Designing a nanobody against Bacillus FliT

The starting design is a 119-residue nanobody that sets its three CDR loops against a mostly helical face of its target, the flagellar protein FliT from Bacillus.

Target sequence: MDRLNHLLQLTESLIKLTKTSIKNEREHQIEQMDKLLAERDVNIKHLKPPYSPEEIEKGRVLVQLDQQLRKQLEAFKMEIKKDIIQLKVTKQSTQKYVSPYEQQSMDGMFYDKRK

Starting nanobody: QVQLVESGGGLVQPGGSLRLSCAASGFIFIIATMYWVRQAPGKGPEWLSHMKGFGGDTKYTDSVKGRFTISRDNAKNTLYLQMNSLKPDDTAVYYCVATTLSDPTRKYWGQGTQVTVSS

Predicted complex (target, then binder):
């Protein structure tokens, strides 16, 4: 089959999977996300020139879906962070403290020069 | 594995031109979003331009729009920045940056190339 079609399907599945956060099934969602991301990585490594005009157009769609996936992954991570912060607030209500650490760790992701 | 190597920097007079190159290896170039970023002395990094994979969107920050042109050659795995009408304020280290689909949360940086615009 078309190597770009498989990448499109994997990316669409990831977008769909990350669109909803179901607290009771979150661990299962994360496991499925990890499997789909790993399969996507394998298929990306098989991309080699030359590319047909049809593959170029499908590739442009893939790039747009990847941008959407990045937004969905960030939203999913923020939802988990919110739940963790809320659990800490409820458990620490007698001490009345909320950790600012969760919000600060996000600022450094875009500007790391080396990872 | 991932390697980005910039070249083409140097000293140039105001109003002059330079063409920067970035040779890329260790990843699937055609699918990558490629960026040019610069850092002037005493300032933080400034995003200048990017080009999405497969010849997708190309965008520029306002300060370089009309003067700088980003392009790529997928056969040579090379990203370019054509810089025209250079000003002293363009003096900086210029970096090539890539984001790959295999790890969408990570950006890969080159070592940078120095551009100095001075009389």
């Amino acid at each position: 089959m078309d190597r770009l079609n498989h990448l499109l399907q994997l990316t669409e599945s990831l977008i769909k999977l990350t669109k909803t956060s179901i607290k009771n099934e979150r661990e299962h969602q994360i496991e499925q996300m990890d499997k789909l991301l790993a399969e996507r990585d394998v298929n990306i490594k098989h991309l080699k020139p030359p590319y047909s005009p049809e593959e170029i157009e499908k590739g442009r769609v893939l790039v747009q879906l990847d941008q959407q996936l990045r937004k969905q992954l960030e939203a999913f991570k923020m939802e988990i962070k919110k739940d963790i912060i809320q659990l800490k607030v409820t458990k620490q209500s007698t001490q009345k403290y909320v950790s600012p650490y969760e919000q600060q760790s996000m600022d450094g992701m875009f500007y790391d020069k080396r990872k | 594995q991932v390697q980005l190597v910039e070249s083409g920097g140097g000293l140039v007079q105001p109003g002059g031109s330079l063409r920067l190159s970035c040779a890329a290896s260790g990843f699937i170039f055609i699918i990558a979003t490629m960026y040019w970023v610069r850092q002037a002395p005493g300032k933080g990094p400034e995003w200048l331009s990017h080009m999405k994979g497969f010849g997708g969107d190309t965008k520029y920050t306002d300060s370089v729009k009309g003067r700088f042109t980003i392009s790529r050659d997928n056969a040579k795995n090379t990203l370019y920045l054509q810089m025209n009408s250079l000003k002293p304020d363009d003096t900086a280290v210029y970096y090539c940056v890539a984001t790959t689909l295999s790890d969408p949360t990570r950006k890969y940086w080159g070592q940078g190339t120095q551009v100095t615009v001075s009389s």

All structures and effects on binding here are a model's predictions, presumably sensible but not measured. Residues are numbered sequentially along each chain, not by an antibody scheme.

In the nanobody's CDR1, Ile28 lies against FliT's Ile44, Lys45 and Leu47, and Ile30 meets its Tyr51. In CDR2, Lys52 reaches the target's Val63 and Gln67, while Phe54 rests on its Ile56, Gly59 and Arg60. In CDR3, Leu101 sits among FliT's Ile44, Leu62 and Asp66, and Thr99 and Pro104 lean on its Arg70. Each variant is made from the best design so far, the template, and compared with it.

What happens with F54Y and G55A together? Besides its ring contacts, Phe54 has a backbone hydrogen bond with FliT's Arg60, which Gly55 only grazes. The variant ranks worse. It cannot be placed reliably on the target, and the pairing leaves open which swap is responsible.

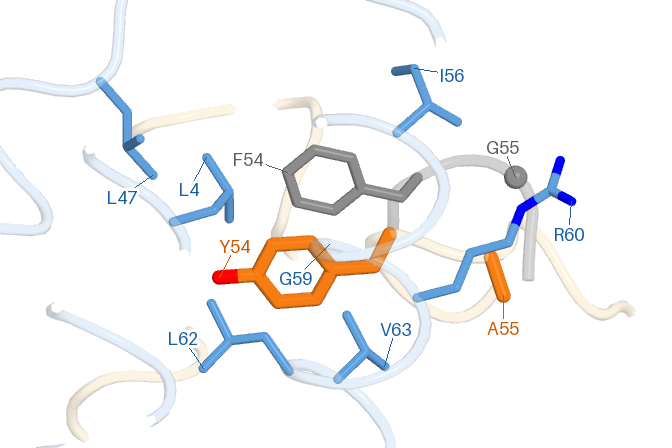
F54Y and G55A overlaid on the template's pose, with old side chains gray, new ones orange and FliT residues, including Ile56, Gly59 and Arg60, blue. Only one of the repeated predictions is pictured each time, with dashes for its possible hydrogen bonds; a bond that most other predictions lack is treated as absent in the text.

And F54Y alone, adding a hydroxyl to the ring that lies on FliT's Ile56, Gly59 and Arg60? Predicted affinity falls. The binding mode is again uncertain, but the site may have little room for a polar tip.

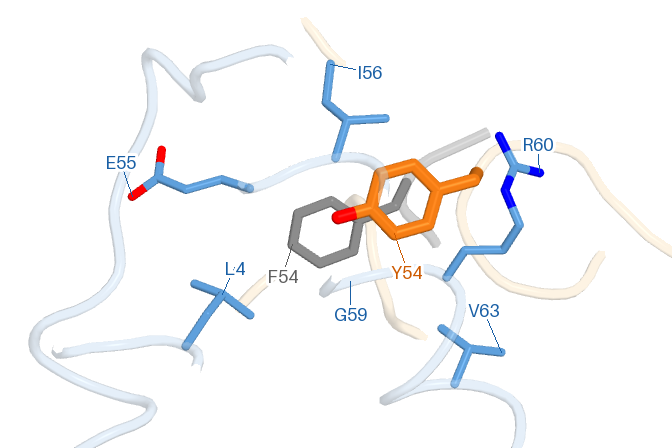
F54Y beside FliT's Ile56, Gly59 and Arg60.

What about G55K, at the glycine that brushes the target's Arg60? This underperforms in silico. No dependable pose emerges; repulsion between lysine and arginine is a plausible cause.

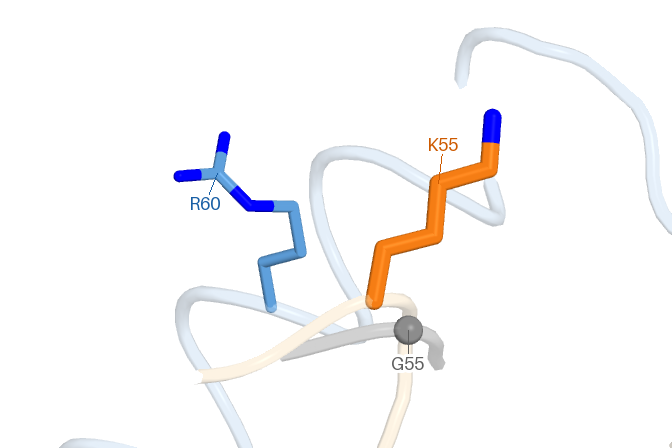
G55K near FliT's Arg60.

Suppose that same glycine beside FliT's Arg60 takes an acid, G55D? The variant ranks better and becomes the template. Asp55 still only skims the arginine, so close contacts do not explain the gain. Attraction between opposite charges at a distance would fit both this result and the lysine's.

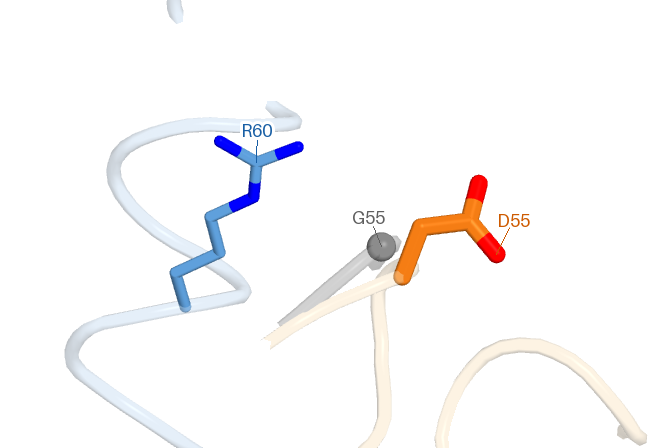
G55D near FliT's Arg60.

How does T100D fare, where the threonine has a backbone hydrogen bond with the target's Arg70? It ranks about the same, and the template stays. Asp100 finds no lasting partner, and the nanobody shifts. Its Ile30 gains FliT's Leu47 and its Phe54 gains FliT's Leu4, while its Leu101 leaves the target's Ile44 and Leu62 and moves a backbone hydrogen bond from Arg40 to Arg70. Gains and losses may cancel.

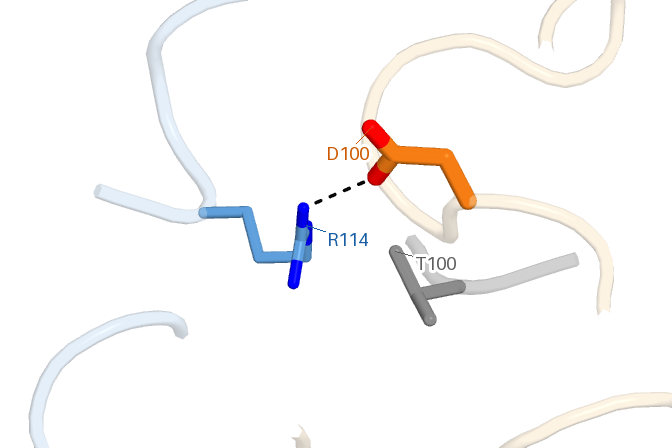
T100D near FliT's Arg114, with the earlier nanobody overlaid on the new pose.

What do G53Y and F54E do together? Gly53 lightly touches FliT's Arg60 and Val63, next to the Phe54 ring on the same target helix. Predicted affinity falls sharply, with no trustworthy pose. Crowding at 53 or a charge in place of the ring could each be to blame.

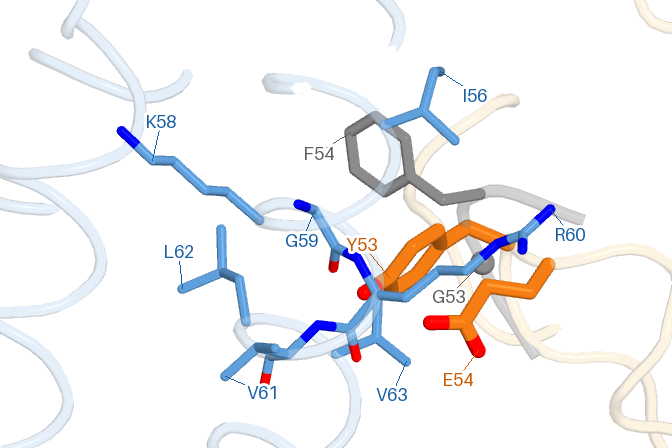
G53Y and F54E overlaid on the template's pose, by FliT's Ile56, Gly59, Arg60 and Val63.

Then what of G53D, putting an acid where glycine grazes the target's Arg60 and Val63? It ranks far worse and cannot be positioned with confidence. Despite the nearby arginine, there may simply be no space for a side chain.

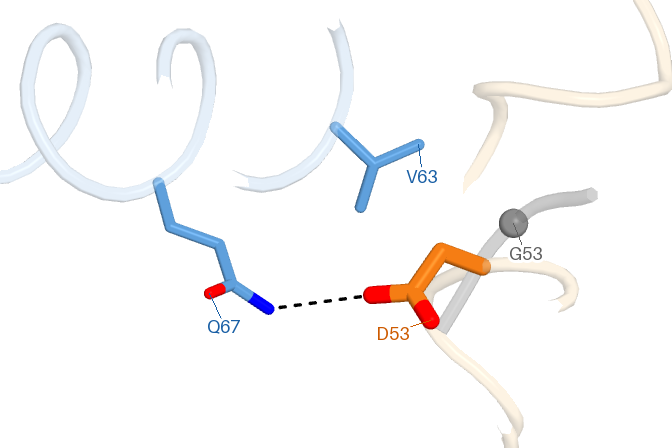
G53D near FliT's Val63 and Gln67.

What follows from F54Q, a neutral amide replacing the ring on FliT's Ile56, Gly59 and Arg60? The variant underperforms badly in silico, and its placement is unresolved. A glycine in a helix leaves a shallow hollow, which a flat, nonpolar ring probably fills better than a flexible polar chain.

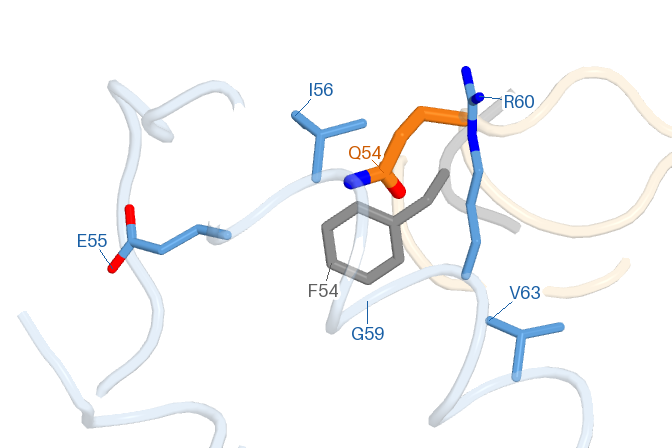
F54Q overlaid on the template's pose, by FliT's Ile56, Gly59 and Arg60.

How about G53F, offering a hydrophobic ring where glycine just reaches the target's Arg60 and Val63? Predicted affinity drops steeply, and no clear pose is found. With both an acid and a ring faring poorly here, size looks like the shared problem, though the loop may also need glycine's backbone freedom.

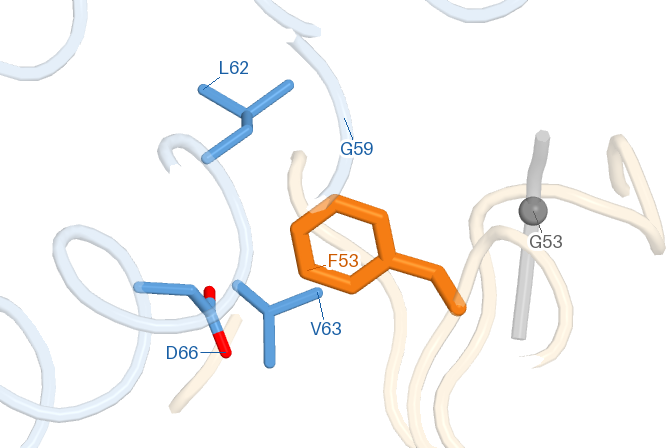
G53F near FliT's Gly59, Leu62, Val63 and Asp66.

Over in CDR3, what does D103Y do, given that the aspartate has a backbone hydrogen bond with FliT's Arg70? The variant ranks far better and is the new template. Tyr103 lies against the target's Leu73 and Phe110 and hydrogen bonds to its Glu74. The pose shifts: the nanobody's Phe54 reaches FliT's Leu4, and its Leu101 and Ser102 gain backbone hydrogen bonds with FliT's Arg70. In exchange, Ser102 loses its bond to the target's Asp41, and Pro104 gives up the target's Leu37 and a backbone bond with Arg70. The ring likely covers nonpolar surface that aspartate could not use, and removing an acid near Glu74 may help too.

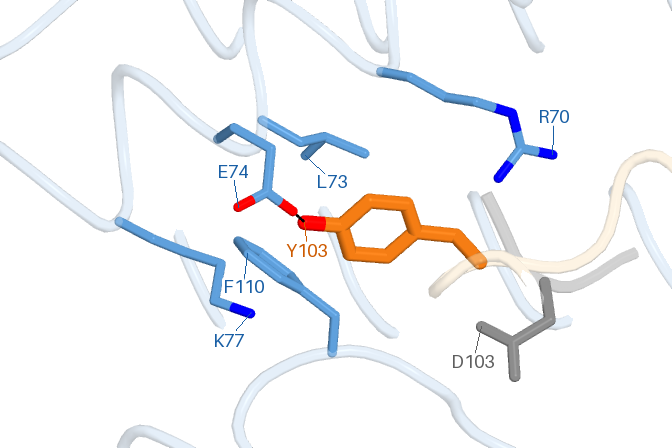
D103Y among FliT's Arg70, Leu73, Glu74 and Phe110.

What if two side chains grow at once, L101F and Y103W? Leu101 touches FliT's Ile44, Leu62 and Asp66, and Tyr103 its Leu73, Glu74 and Phe110. Predicted affinity rises, and both swaps enter the template. Phe101 keeps the leucine's contacts and backbone bonds, and now also presses on the target's Arg40 and Val63. Trp103 rests on Leu73 and Glu74, without the tyrosine's hydrogen bond or its reach to Phe110. Fuller packing is the likely reason, though neither swap can be credited alone.

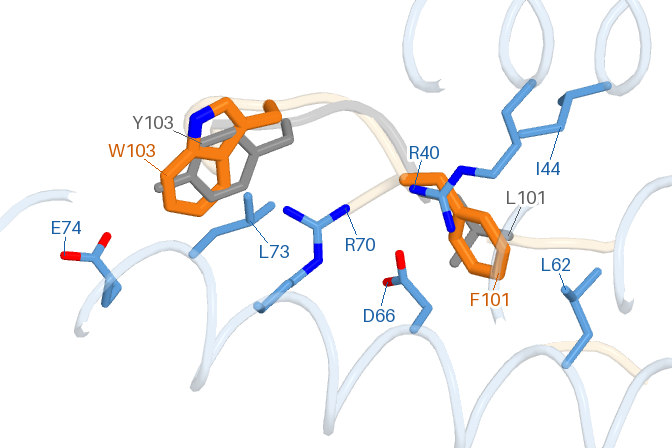
L101F and Y103W with FliT's Arg40, Ile44, Leu62, Asp66, Leu73 and Glu74.

In CDR1, what comes of I28T, where isoleucine meets the target's Ile44, Lys45 and Leu47? Predicted affinity holds about level, so the template keeps isoleucine. Thr28 stays against Ile44 and Leu47, loses Lys45 and hydrogen bonds to the Ile44 backbone, apparently an even trade.

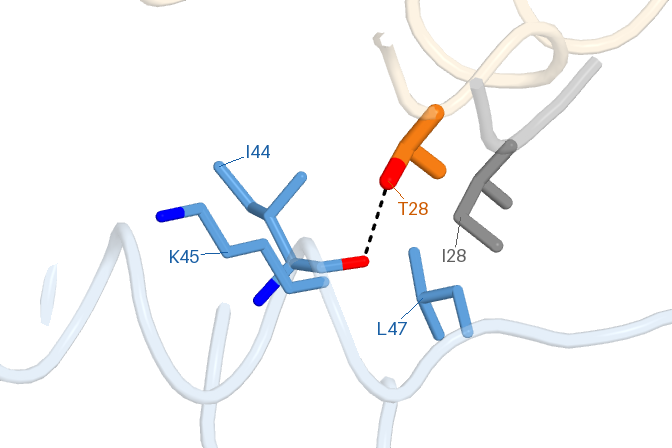
I28T beside FliT's Ile44, Lys45 and Leu47.

How does this template take G53S with F54Y? Gly53 now brushes only FliT's Val63, while Phe54 lies on its Leu4, Ile56, Gly59 and Arg60. The pair ranks far worse, leaving no reliable pose to inspect. That fits the earlier signs of tight space at both positions, although serine's share is unknown.

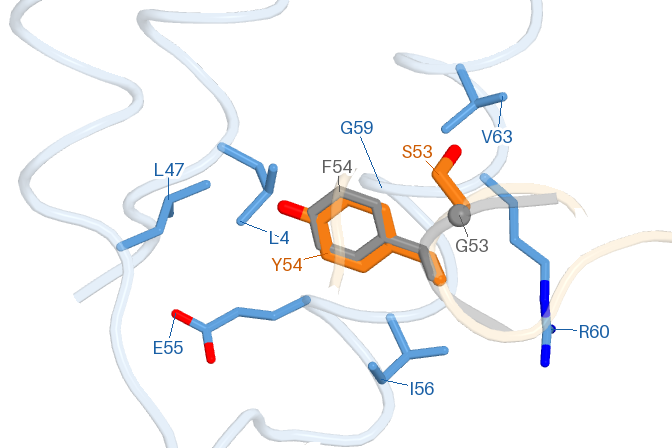
G53S and F54Y overlaid on the template's pose, by FliT's Leu4, Gly59, Arg60 and Val63.

And K52R with F54W? Lys52 touches the target's Val63 and hydrogen bonds to its Gln67, and Phe54 occupies its patch around FliT's Gly59. Predicted affinity falls a long way. Arg52 retains Val63 but loses Gln67. Trp54 exchanges FliT's Leu4 for Tyr51 and Val63, and bonds to the Ile56 backbone instead of Arg60. Elsewhere, the nanobody's Ser102 regains FliT's Asp41, but its Asp55 and Thr100 lose backbone bonds with the target's Arg60 and Arg70, and its Phe101 leaves Val63. The larger pair may unsettle the surrounding fit even while making new contacts.

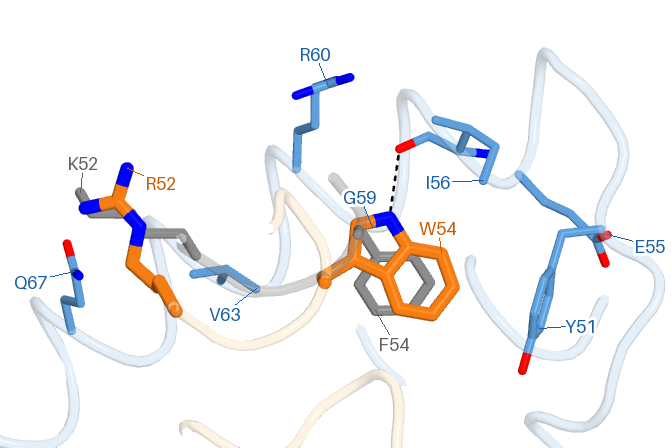
K52R and F54W with FliT's Tyr51, Ile56, Arg60, Val63 and Gln67.

What does D57E do, at a CDR2 residue with no regular partner on FliT? The ranking is essentially unchanged, and the swap is left behind. Glu57 finds no partner either, so the longer acid probably just faces solvent.

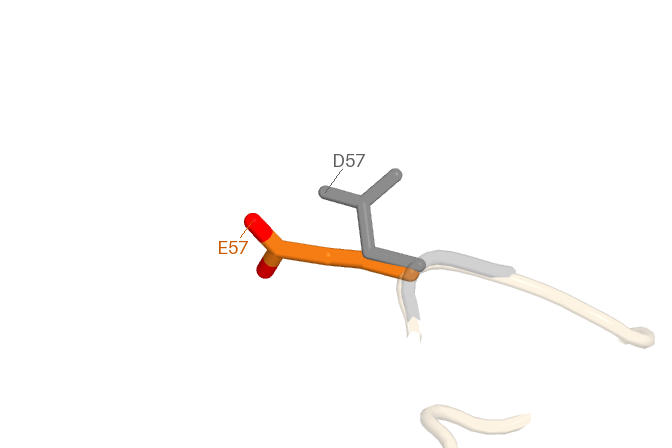
D57E, with no FliT residue near enough to draw.

What about I30K with F54W? Ile30 rests on the target's Leu47 and Tyr51, and Phe54 on its Leu4, Ile56, Gly59 and Arg60. In silico, the variant underperforms by a wide margin, and its pose is uncertain. A charge on a nonpolar patch and an oversized ring are both suspects, since neither is tested alone.

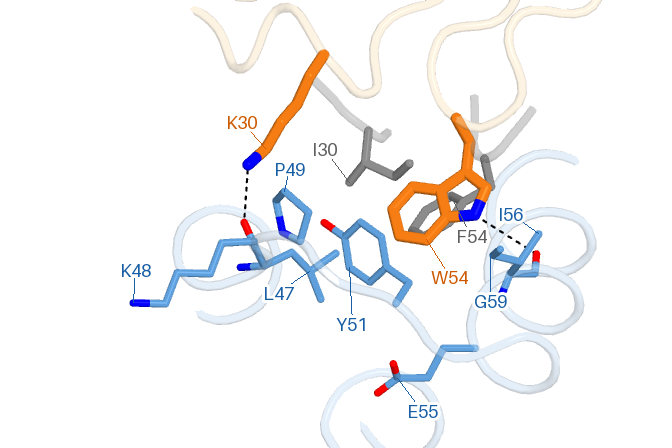
I30K and F54W near FliT's Leu47, Pro49, Tyr51 and Ile56.

How does R106K turn out, where the CDR3 arginine has no sustained contact with FliT? It ranks about level with the template and is not kept. Lys106 grazes the target's Asp112, which the nanobody's Pro104 now also touches, but these contacts seem to add little.

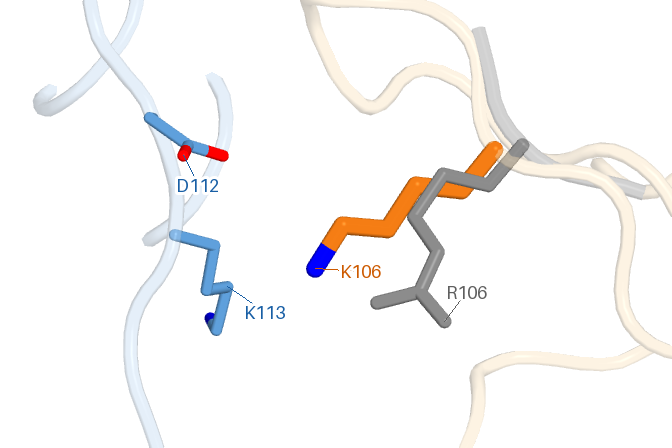
R106K near FliT's Asp112 and Lys113.

The best design overall carries G55D, L101F and D103W, the tryptophan arriving by way of tyrosine. It ranks far better than the start, and its interface is predicted with confidence.

Its sequence: QVQLVESGGGLVQPGGSLRLSCAASGFIFIIATMYWVRQAPGKGPEWLSHMKGFDGDTKYTDSVKGRFTISRDNAKNTLYLQMNSLKPDDTAVYYCVATTFSWPTRKYWGQGTQVTVSS

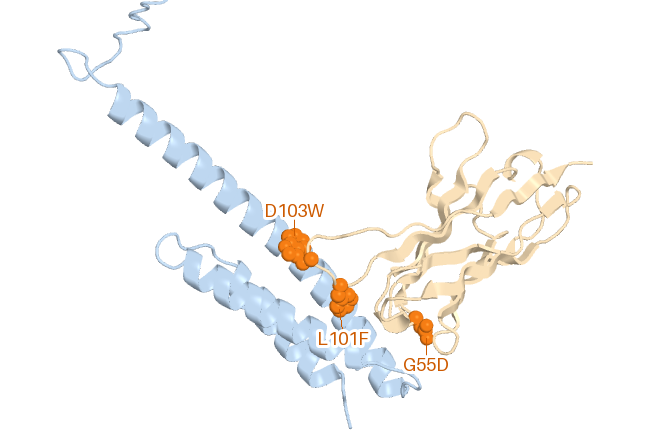
The whole final complex, with FliT pale blue, the nanobody pale orange and side chains that differ from the start as orange spheres.

So what does FliT want from a binder? In CDR3, the predictions favor an aromatic ring at 103 against the target's Leu73 and Glu74. The best combination tried pairs tryptophan there with Phe101, set among FliT's Arg40, Ile44, Leu62, Val63 and Asp66. Around them, the loop holds the target's Arg70 through backbone hydrogen bonds at 100 to 102 and a hydrogen bond from Thr105.

In CDR2, they favor glycine at 53, phenylalanine at 54 over FliT's Gly59, and an acid at 55 near its Arg60, with Lys52 retained against its Val63 and Gln67. In CDR1, isoleucines at 28, 30 and 31 cover the target's Ile44, Leu47 and Tyr51, and threonine serves about as well at 28. Conservative swaps at the nanobody's 57 and 106 matter little. The predictions argue against a side chain at 53, a polar or larger replacement at 54, and a positive charge at 55.